# Interface variants of a minibinder against a CheW-like protein

An arginine in a loop marks one end of the binding site on the target, a bacterial CheW-like domain-containing protein. From there the site runs across a strand to a short, acidic helix.

Target sequence: MTFWLADFLFALPVEEVVEINRSLDITPVPQAPPYVSGIINLRGQILTAIDLAKRIGLKREREAHHNVIVGREEEPLSLLVEQIGDVLEIPVSQIEEPPEVIEGLDTDFVKNVSKLPDRLLVILDPEKLFKV

Starting minibinder, 93 residues: RRTLRELIREFFRELREQVEREGDPDGDNREVFLNAAIIVFRTIRRNPDLEERQIAEKIERRFRRYLRRNPVTPGIRQVFLRFIERLREFRRQ

Computed backbone of the complex, before any changes:
Amino acid sequence: MTFWLADFLFALPVEEVVEINRSLDITPVPQAPPYVSGIINLRGQILTAIDLAKRIGLKREREAHHNVIVGREEEPLSLLVEQIGDVLEIPVSQIEEPPEVIEGLDTDFVKNVSKLPDRLLVILDPEKLFKV
Amino acid sequence: RRTLRELIREFFRELREQVEREGDPDGDNREVFLNAAIIVFRTIRRNPDLEERQIAEKIERRFRRYLRRNPVTPGIRQVFLRFIERLREFRRQ
């Protein structure tokens, strides 16, 4: 599952994604960490809404209004992104270790990369994203 | 006769064709397509040891839940309902 933040195309494994939703109201939470935009009520379930760009140290210029709902175990989160992408199948042979440096991006959250015809696909590490 | 993979491939072909026919000025039908893909492939990826009949049952149940929770156009709804019926027929064989 791919999505856009700033000038980067990111991905998460589809097994980590529950659903996408373009329009959920966010209730701010006072004194939350800067990368927590607030909470969302999704069909009676309360989810923490994470400003993904702030979580990974990426500066964005556009509003991040789209929700990528992710679920590990019993504690789903909403990752706020600028634009929803697609579900892609990437051959294992095209998945590479990240370079030590990607200009404009902290590689600490990057698990792998893949070279697409016109851009780099950045595969995020769900384990590192979901740590408090 | 038919495999679950063939039924899934047919479903996404029909769903894509239906979205193209209706147009998508607000992106709502593309969101439906992406959520259907998430449901199918997450179900497969999280259940590698289940038989195809068991996978088909899970997909049917999850698509029925999705349709209850999410409004879709009548044309798109019919694509889902046809696939659900094919999954039921698949499980009976």

All structures and binding outcomes here are computational predictions, and none has been measured.

The binder lays helix 2 across the site, with Asp28 and Glu31 pairing with the target's loop arginine, Arg22, and Arg45 pairing with target Glu15. Each design is made from, and compared with, the best so far, called the incumbent. Mutations are always in the binder and carry forward only when a design becomes the incumbent.

## Helix 2 and the target's acidic helix

Basically, Arg1 to Ser with Phe41 to Tyr pushes predicted binding upward, and this design becomes the incumbent. Position 1 has no lasting contact with the target, and either ring at position 41 rests against target Val14. The contacts do not explain the gain.

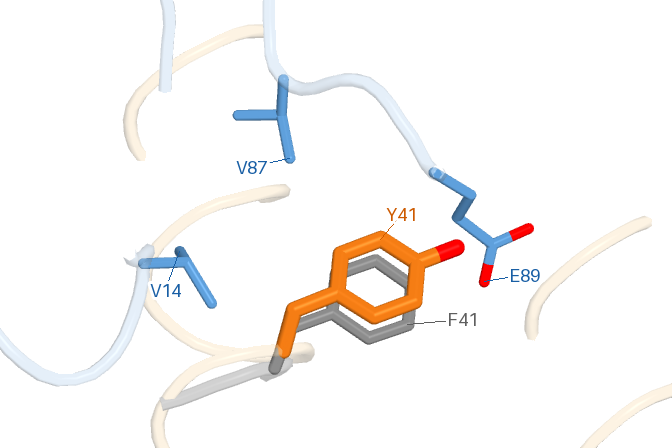
Phe41 to Tyr near target Val14, Val87 and Glu89, with the old side chain gray, the new one orange and target residues blue. Here and below, any dashes link polar atoms that lie close in one sampled model; some don't hold up in repeat predictions, and the text doesn't count them.

Asp26 to Trp, Arg45 to Ser and Arg46 to Trp give what is predicted to be a poorer binder than the incumbent. Position 26 keeps its backbone hydrogen bond to target Arg22. Ser45 and Trp46 both hydrogen-bond to target Glu15, but the salt bridge from position 45 disappears. Removing positive charge beside an acidic helix is a plausible cost.

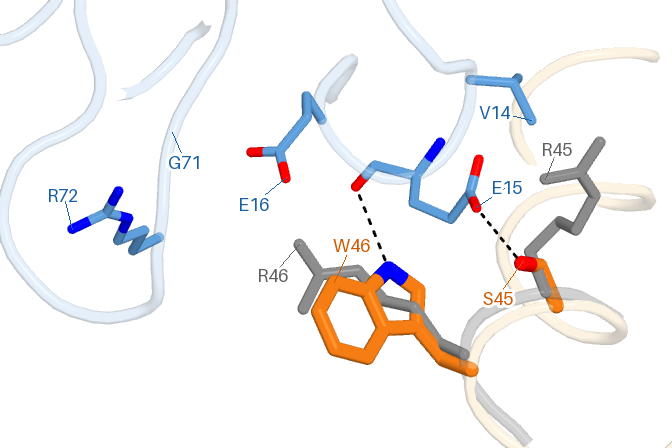
Arg46 to Trp and Arg45 to Ser near target Glu15, Glu16 and Arg72.

If Asn35 to Ala, Arg42 to Phe and Arg46 to Gly are made, binding is expected to be severely compromised. In the incumbent, Asn35 and Arg46 hydrogen-bond to the backbone of target Ile20 and Glu15, respectively, while Arg42 lies against target Glu15 and Val18. The new side chains cannot form such bonds, but the variant cannot be placed reliably on the target, so its contacts are unknown.

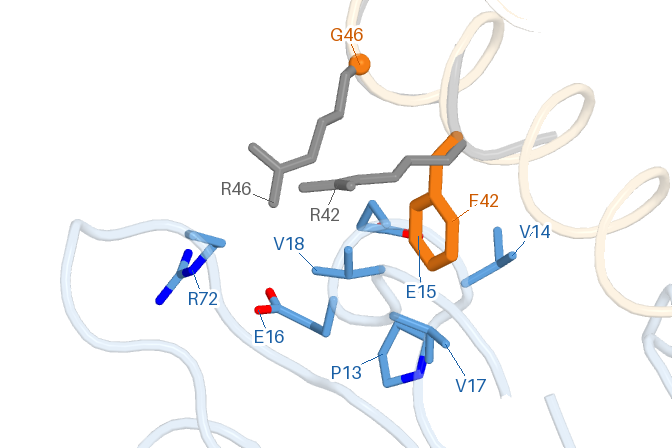
Arg42 to Phe and Arg46 to Gly, overlaid on the incumbent's pose, near target Glu15, Val18 and Arg72.

Ala37 to Gln with Tyr41 to Leu moves predicted binding upward, and both mutations carry forward. The two positions still touch target Val87 and Val14, respectively. Elsewhere, binder Arg42 gains a hydrogen bond to the backbone of target Glu15, Arg46 gains a salt bridge to target Glu16, and Ile38 leaves target Glu19. The pair may let the helix settle more favorably.

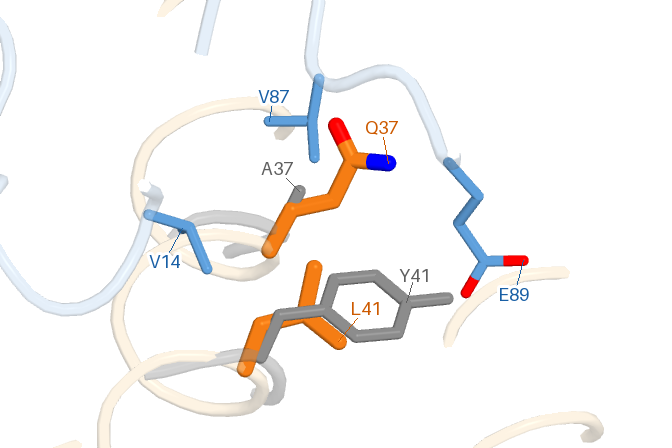
Tyr41 to Leu and Ala37 to Gln near target Val14, Val87 and Glu89.

With Leu41 to Lys, Arg45 to Phe and Arg46 to Lys, the prediction is a poorer binder than the incumbent. Lys41 forms a salt bridge with target Glu89, but those from positions 45 and 46 to target Glu15 and Glu16 vanish, and Lys46 only grazes the target. Binder Arg42 also loses its hydrogen bond to the backbone of target Gly71. These losses appear to outweigh the new pairing.

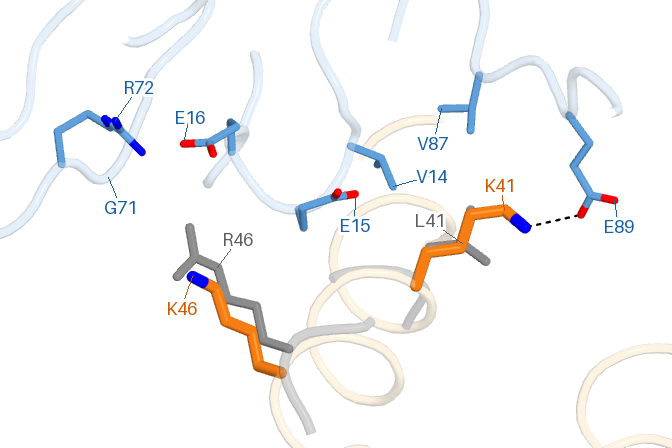
Arg46 to Lys and Leu41 to Lys near target Val14, Glu15, Glu16 and Glu89.

## The flanks and center of the site

If Glu31 to Ile and Arg69 to Gln are made, predicted binding stays about the same. Ile31 still touches target Arg22 but gives up the salt bridge and hydrogen bond to it. On helix 3, Gln69 replaces a like-charge encounter with target Arg43 by a hydrogen bond. A loss and a gain may cancel, or both may be small.

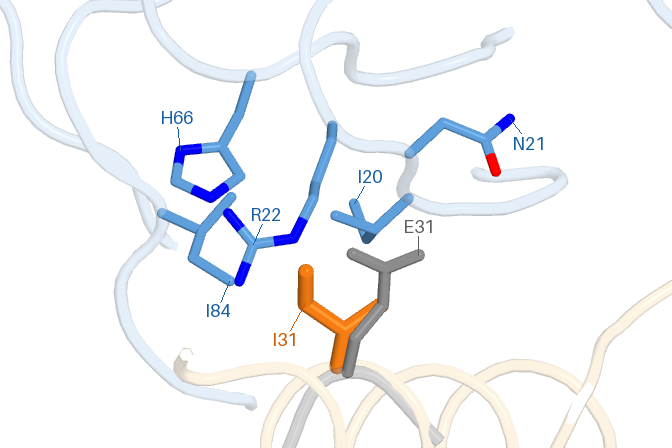
Glu31 to Ile near target Ile20, Asn21 and Arg22.

Together, Leu34 to Val, Ile38 to Leu and Arg69 to Lys push computed binding sharply downward. In the incumbent, Ile38 sits against target Val17 and Ile20, Leu34 skims the surface around target Gly85, and Arg69 faces target Arg43. No dependable arrangement of the variant complex emerges. Because each mutation preserves chemical class, side-chain shape may matter here.

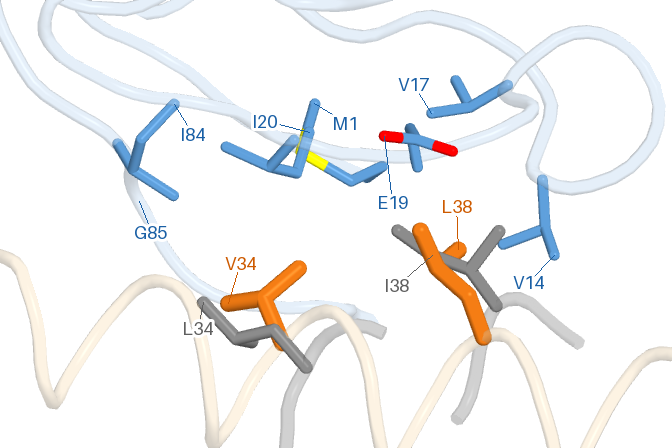
Ile38 to Leu and Leu34 to Val near target Val17, Ile20 and Ile84.

Arg45 to Ser and Arg46 to Met yield a binder modelled as poorer than the incumbent. Both new residues touch target Glu15, and the serine hydrogen-bonds to it. However, the salt bridges to target Glu15 and Glu16 are gone, as is the bond from position 46 to the target backbone. Relieving the like-charge approach to target Arg72 apparently does not compensate.

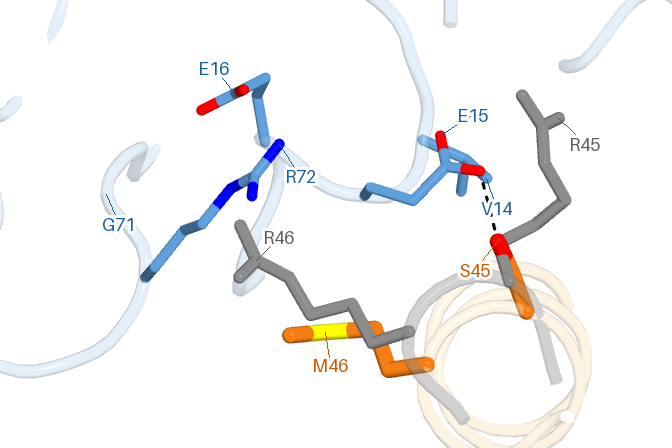
Arg46 to Met and Arg45 to Ser near target Glu15, Glu16 and Arg72.

If Asp26 to Asn and Glu31 to Leu are made, binding is expected to be essentially untouched. Asn26 retains the backbone hydrogen bond to target Arg22, while Leu31 trades polar bonds for packing against target Arg22 and His66. The Glu31 salt bridge therefore seems dispensable, perhaps because binder Asp28 pairs with the same arginine.

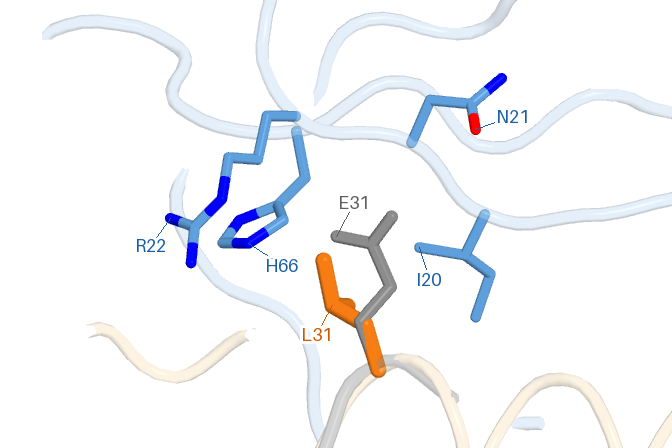
Glu31 to Leu near target Ile20, Arg22 and His66.

Phe63 to Leu, Arg69 to Glu and Pro71 to Arg push predicted binding upward, and all three enter the incumbent. Glu69 turns the like-charge contact with target Arg43 into a salt bridge. Binder positions 63 and 71 make no persistent target contact before or after, so the charge reversal is the likeliest cause, although it is not tested alone.

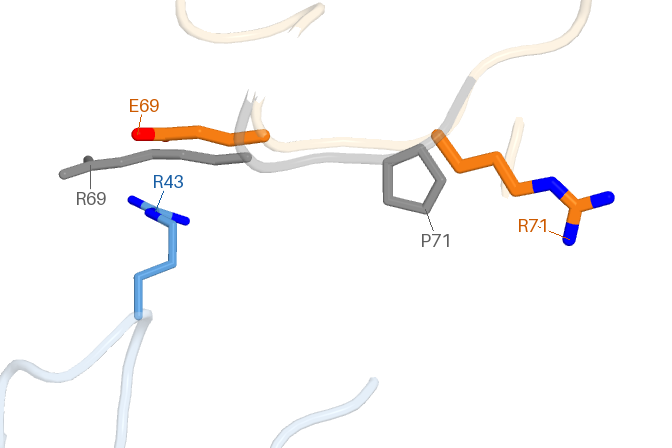
Arg69 to Glu and Pro71 to Arg, shown with target Arg43.

## The middle of helix 2 and the target strand

Ile38 to Met and Arg45 to Tyr make what is predicted to be a far poorer binder than the incumbent. Met38 keeps target Val17 and Ile20 but exchanges Val14 for Met1 and Glu19, and Tyr45 cannot form the salt bridge to target Glu15. Binder Arg42 loses its hold on target Val17, and Gly27 its backbone bond to target Arg22. The longer methionine may unsettle the helix, though the tyrosine could contribute.

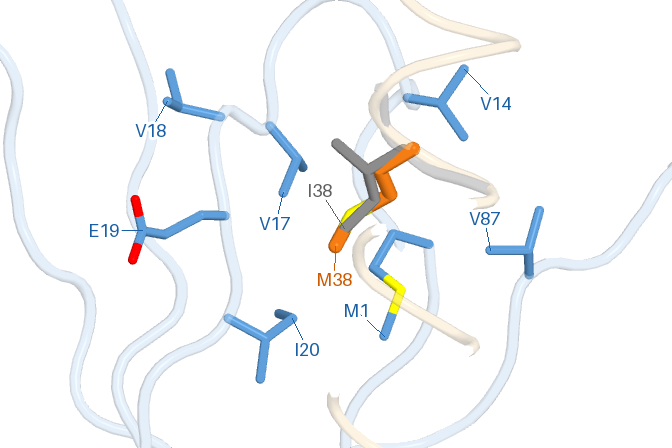
Ile38 to Met near target Met1, Val14, Val17 and Ile20.

If Leu34 to Ile and Arg45 to Lys are made, modelled binding hardly changes. Position 34 shifts from target Asp86 to Met1 and Ile20, while binder Asn35 and Ile38 lose their packing against that isoleucine. Lys45 preserves the salt bridge to target Glu15. The contacts seem to be redistributed without net benefit.

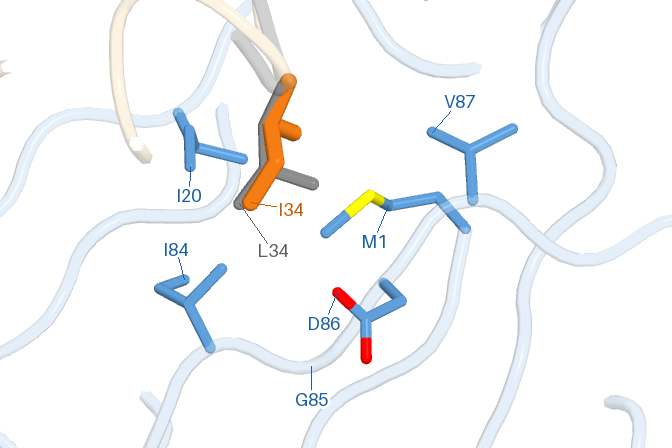
Leu34 to Ile near target Met1, Ile20 and Asp86.

Basically, Asp26 to Val with Arg42 to Leu drives predicted binding steeply downward. Arg42 hydrogen-bonds to the backbone of target Glu15, Val17 and Gly71, whereas leucine merely rests against Glu15. Val26 keeps its backbone bond to target Arg22, although neighboring Gly27 loses its own. The loss of the arginine's hydrogen bonds is the most plausible explanation.

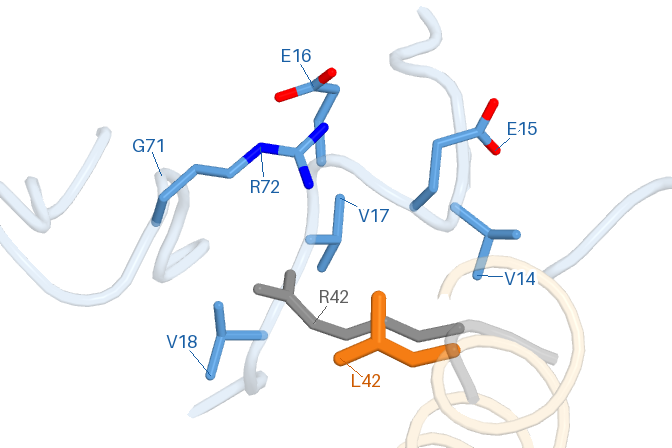
Arg42 to Leu near target Glu15, Val17, Val18 and Gly71.

With Val40 to Thr, Arg45 to Lys and Gln78 to Arg, the binder is predicted to be on par with the incumbent. Positions 40 and 78 have no stable target contact in either form. Lys45 lies against target Val14 and Glu15, this time without a salt bridge, which suggests that this pairing is not essential.

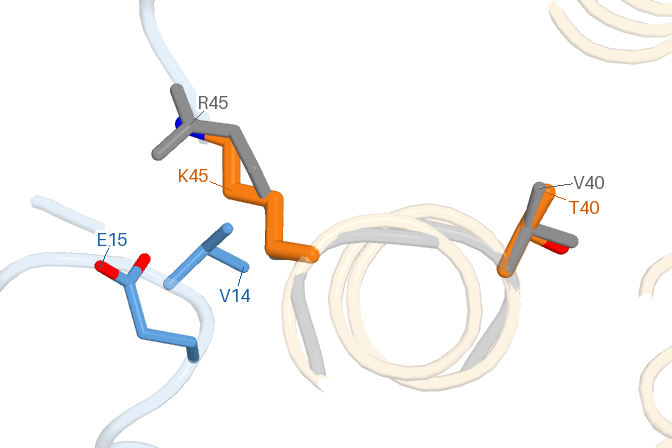
Arg45 to Lys and Val40 to Thr, shown with target Val14 and Glu15.

If Arg42 to Pro and Arg45 to Lys are made, computed binding is badly compromised. Pro42 touches target Val14 and Glu15 but donates no hydrogen bonds, and proline tends to distort helices. Binder Leu41 and Lys45 both lose target Val14, and the salt bridge from position 45 goes too. Since Lys45 is tolerated in other designs, the proline is probably responsible.

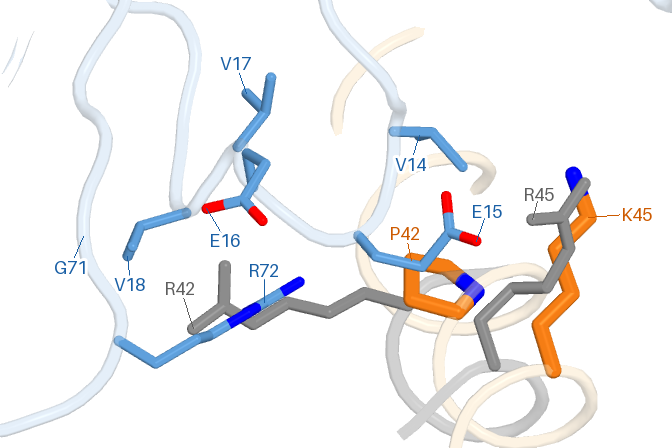
Arg42 to Pro and Arg45 to Lys near target Val14, Glu15, Val17 and Gly71.

## Contacts around the rim

Gly27 to Glu with Arg45 to His moves predicted binding in neither direction. Position 27 bonds to target Arg22 through its backbone, which glutamate can also do. His45 gives up the salt bridge but stays against target Val14 and Glu15, again suggesting that a charge here is optional.

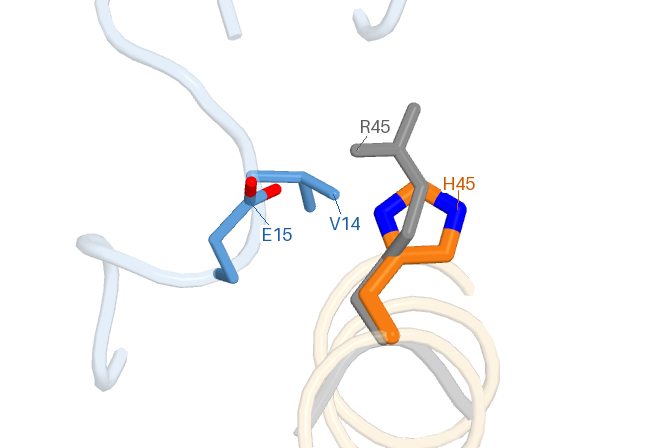
Arg45 to His near target Val14 and Glu15.

Arg30 to Ala and Gln37 to Met produce a binder expected to be poorer than the incumbent. Arg30 hydrogen-bonds to the backbone of target Gly85 and forms a salt bridge with target Asp86, and the short alanine does neither. Met37 still touches target Val87, so the missing arginine is the likelier cause.

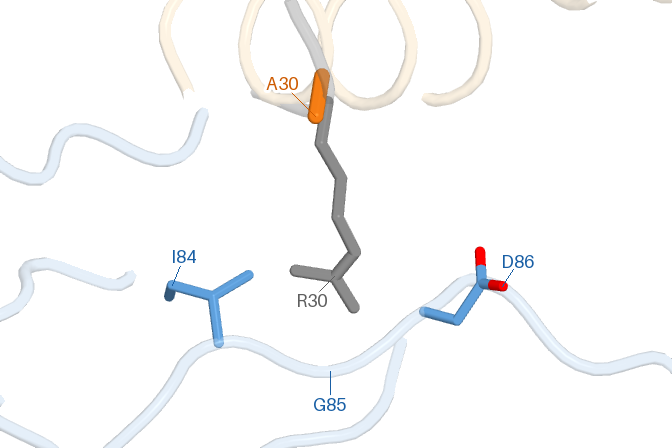
Arg30 to Ala near target Ile84, Gly85 and Asp86.

## The whole interface

The best design overall carries Arg1 to Ser, Ala37 to Gln, Phe41 to Leu, Phe63 to Leu, Arg69 to Glu and Pro71 to Arg. Its predicted binding is far better than that of the start.

Final sequence: SRTLRELIREFFRELREQVEREGDPDGDNREVFLNAQIIVLRTIRRNPDLEERQIAEKIERRLRRYLRENRVTPGIRQVFLRFIERLREFRRQ

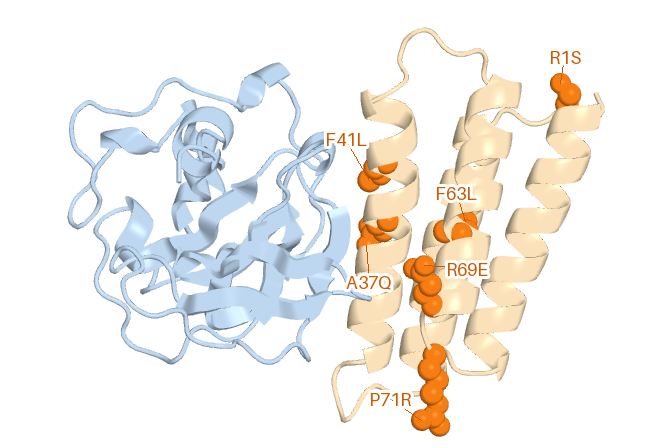
The final complex, with the target pale blue, the binder pale orange and side chains that differ from the start as orange spheres.

Because every design combines mutations, preferences at single positions are inferences. At the center, the predictions favor Ile38 against target Val14, Val17 and Ile20, with Arg42 and Asn35 hydrogen-bonding to the target backbone. Leu41 and Gln37 cover target Val14 and Val87. Around this core they favor complementary charges: Arg30 for target Asp86, Glu69 for target Arg43, and Arg46 beside the acidic helix.

There is more freedom at binder positions 26 and 27, which engage target Arg22 through their backbones. Position 31 accepts isoleucine or leucine, and position 45 accepts lysine or histidine. The predictions argue against reshaping Ile38, replacing Arg42, trimming Arg30, changing Arg45 and Arg46 together, or setting a positive charge opposite target Arg43.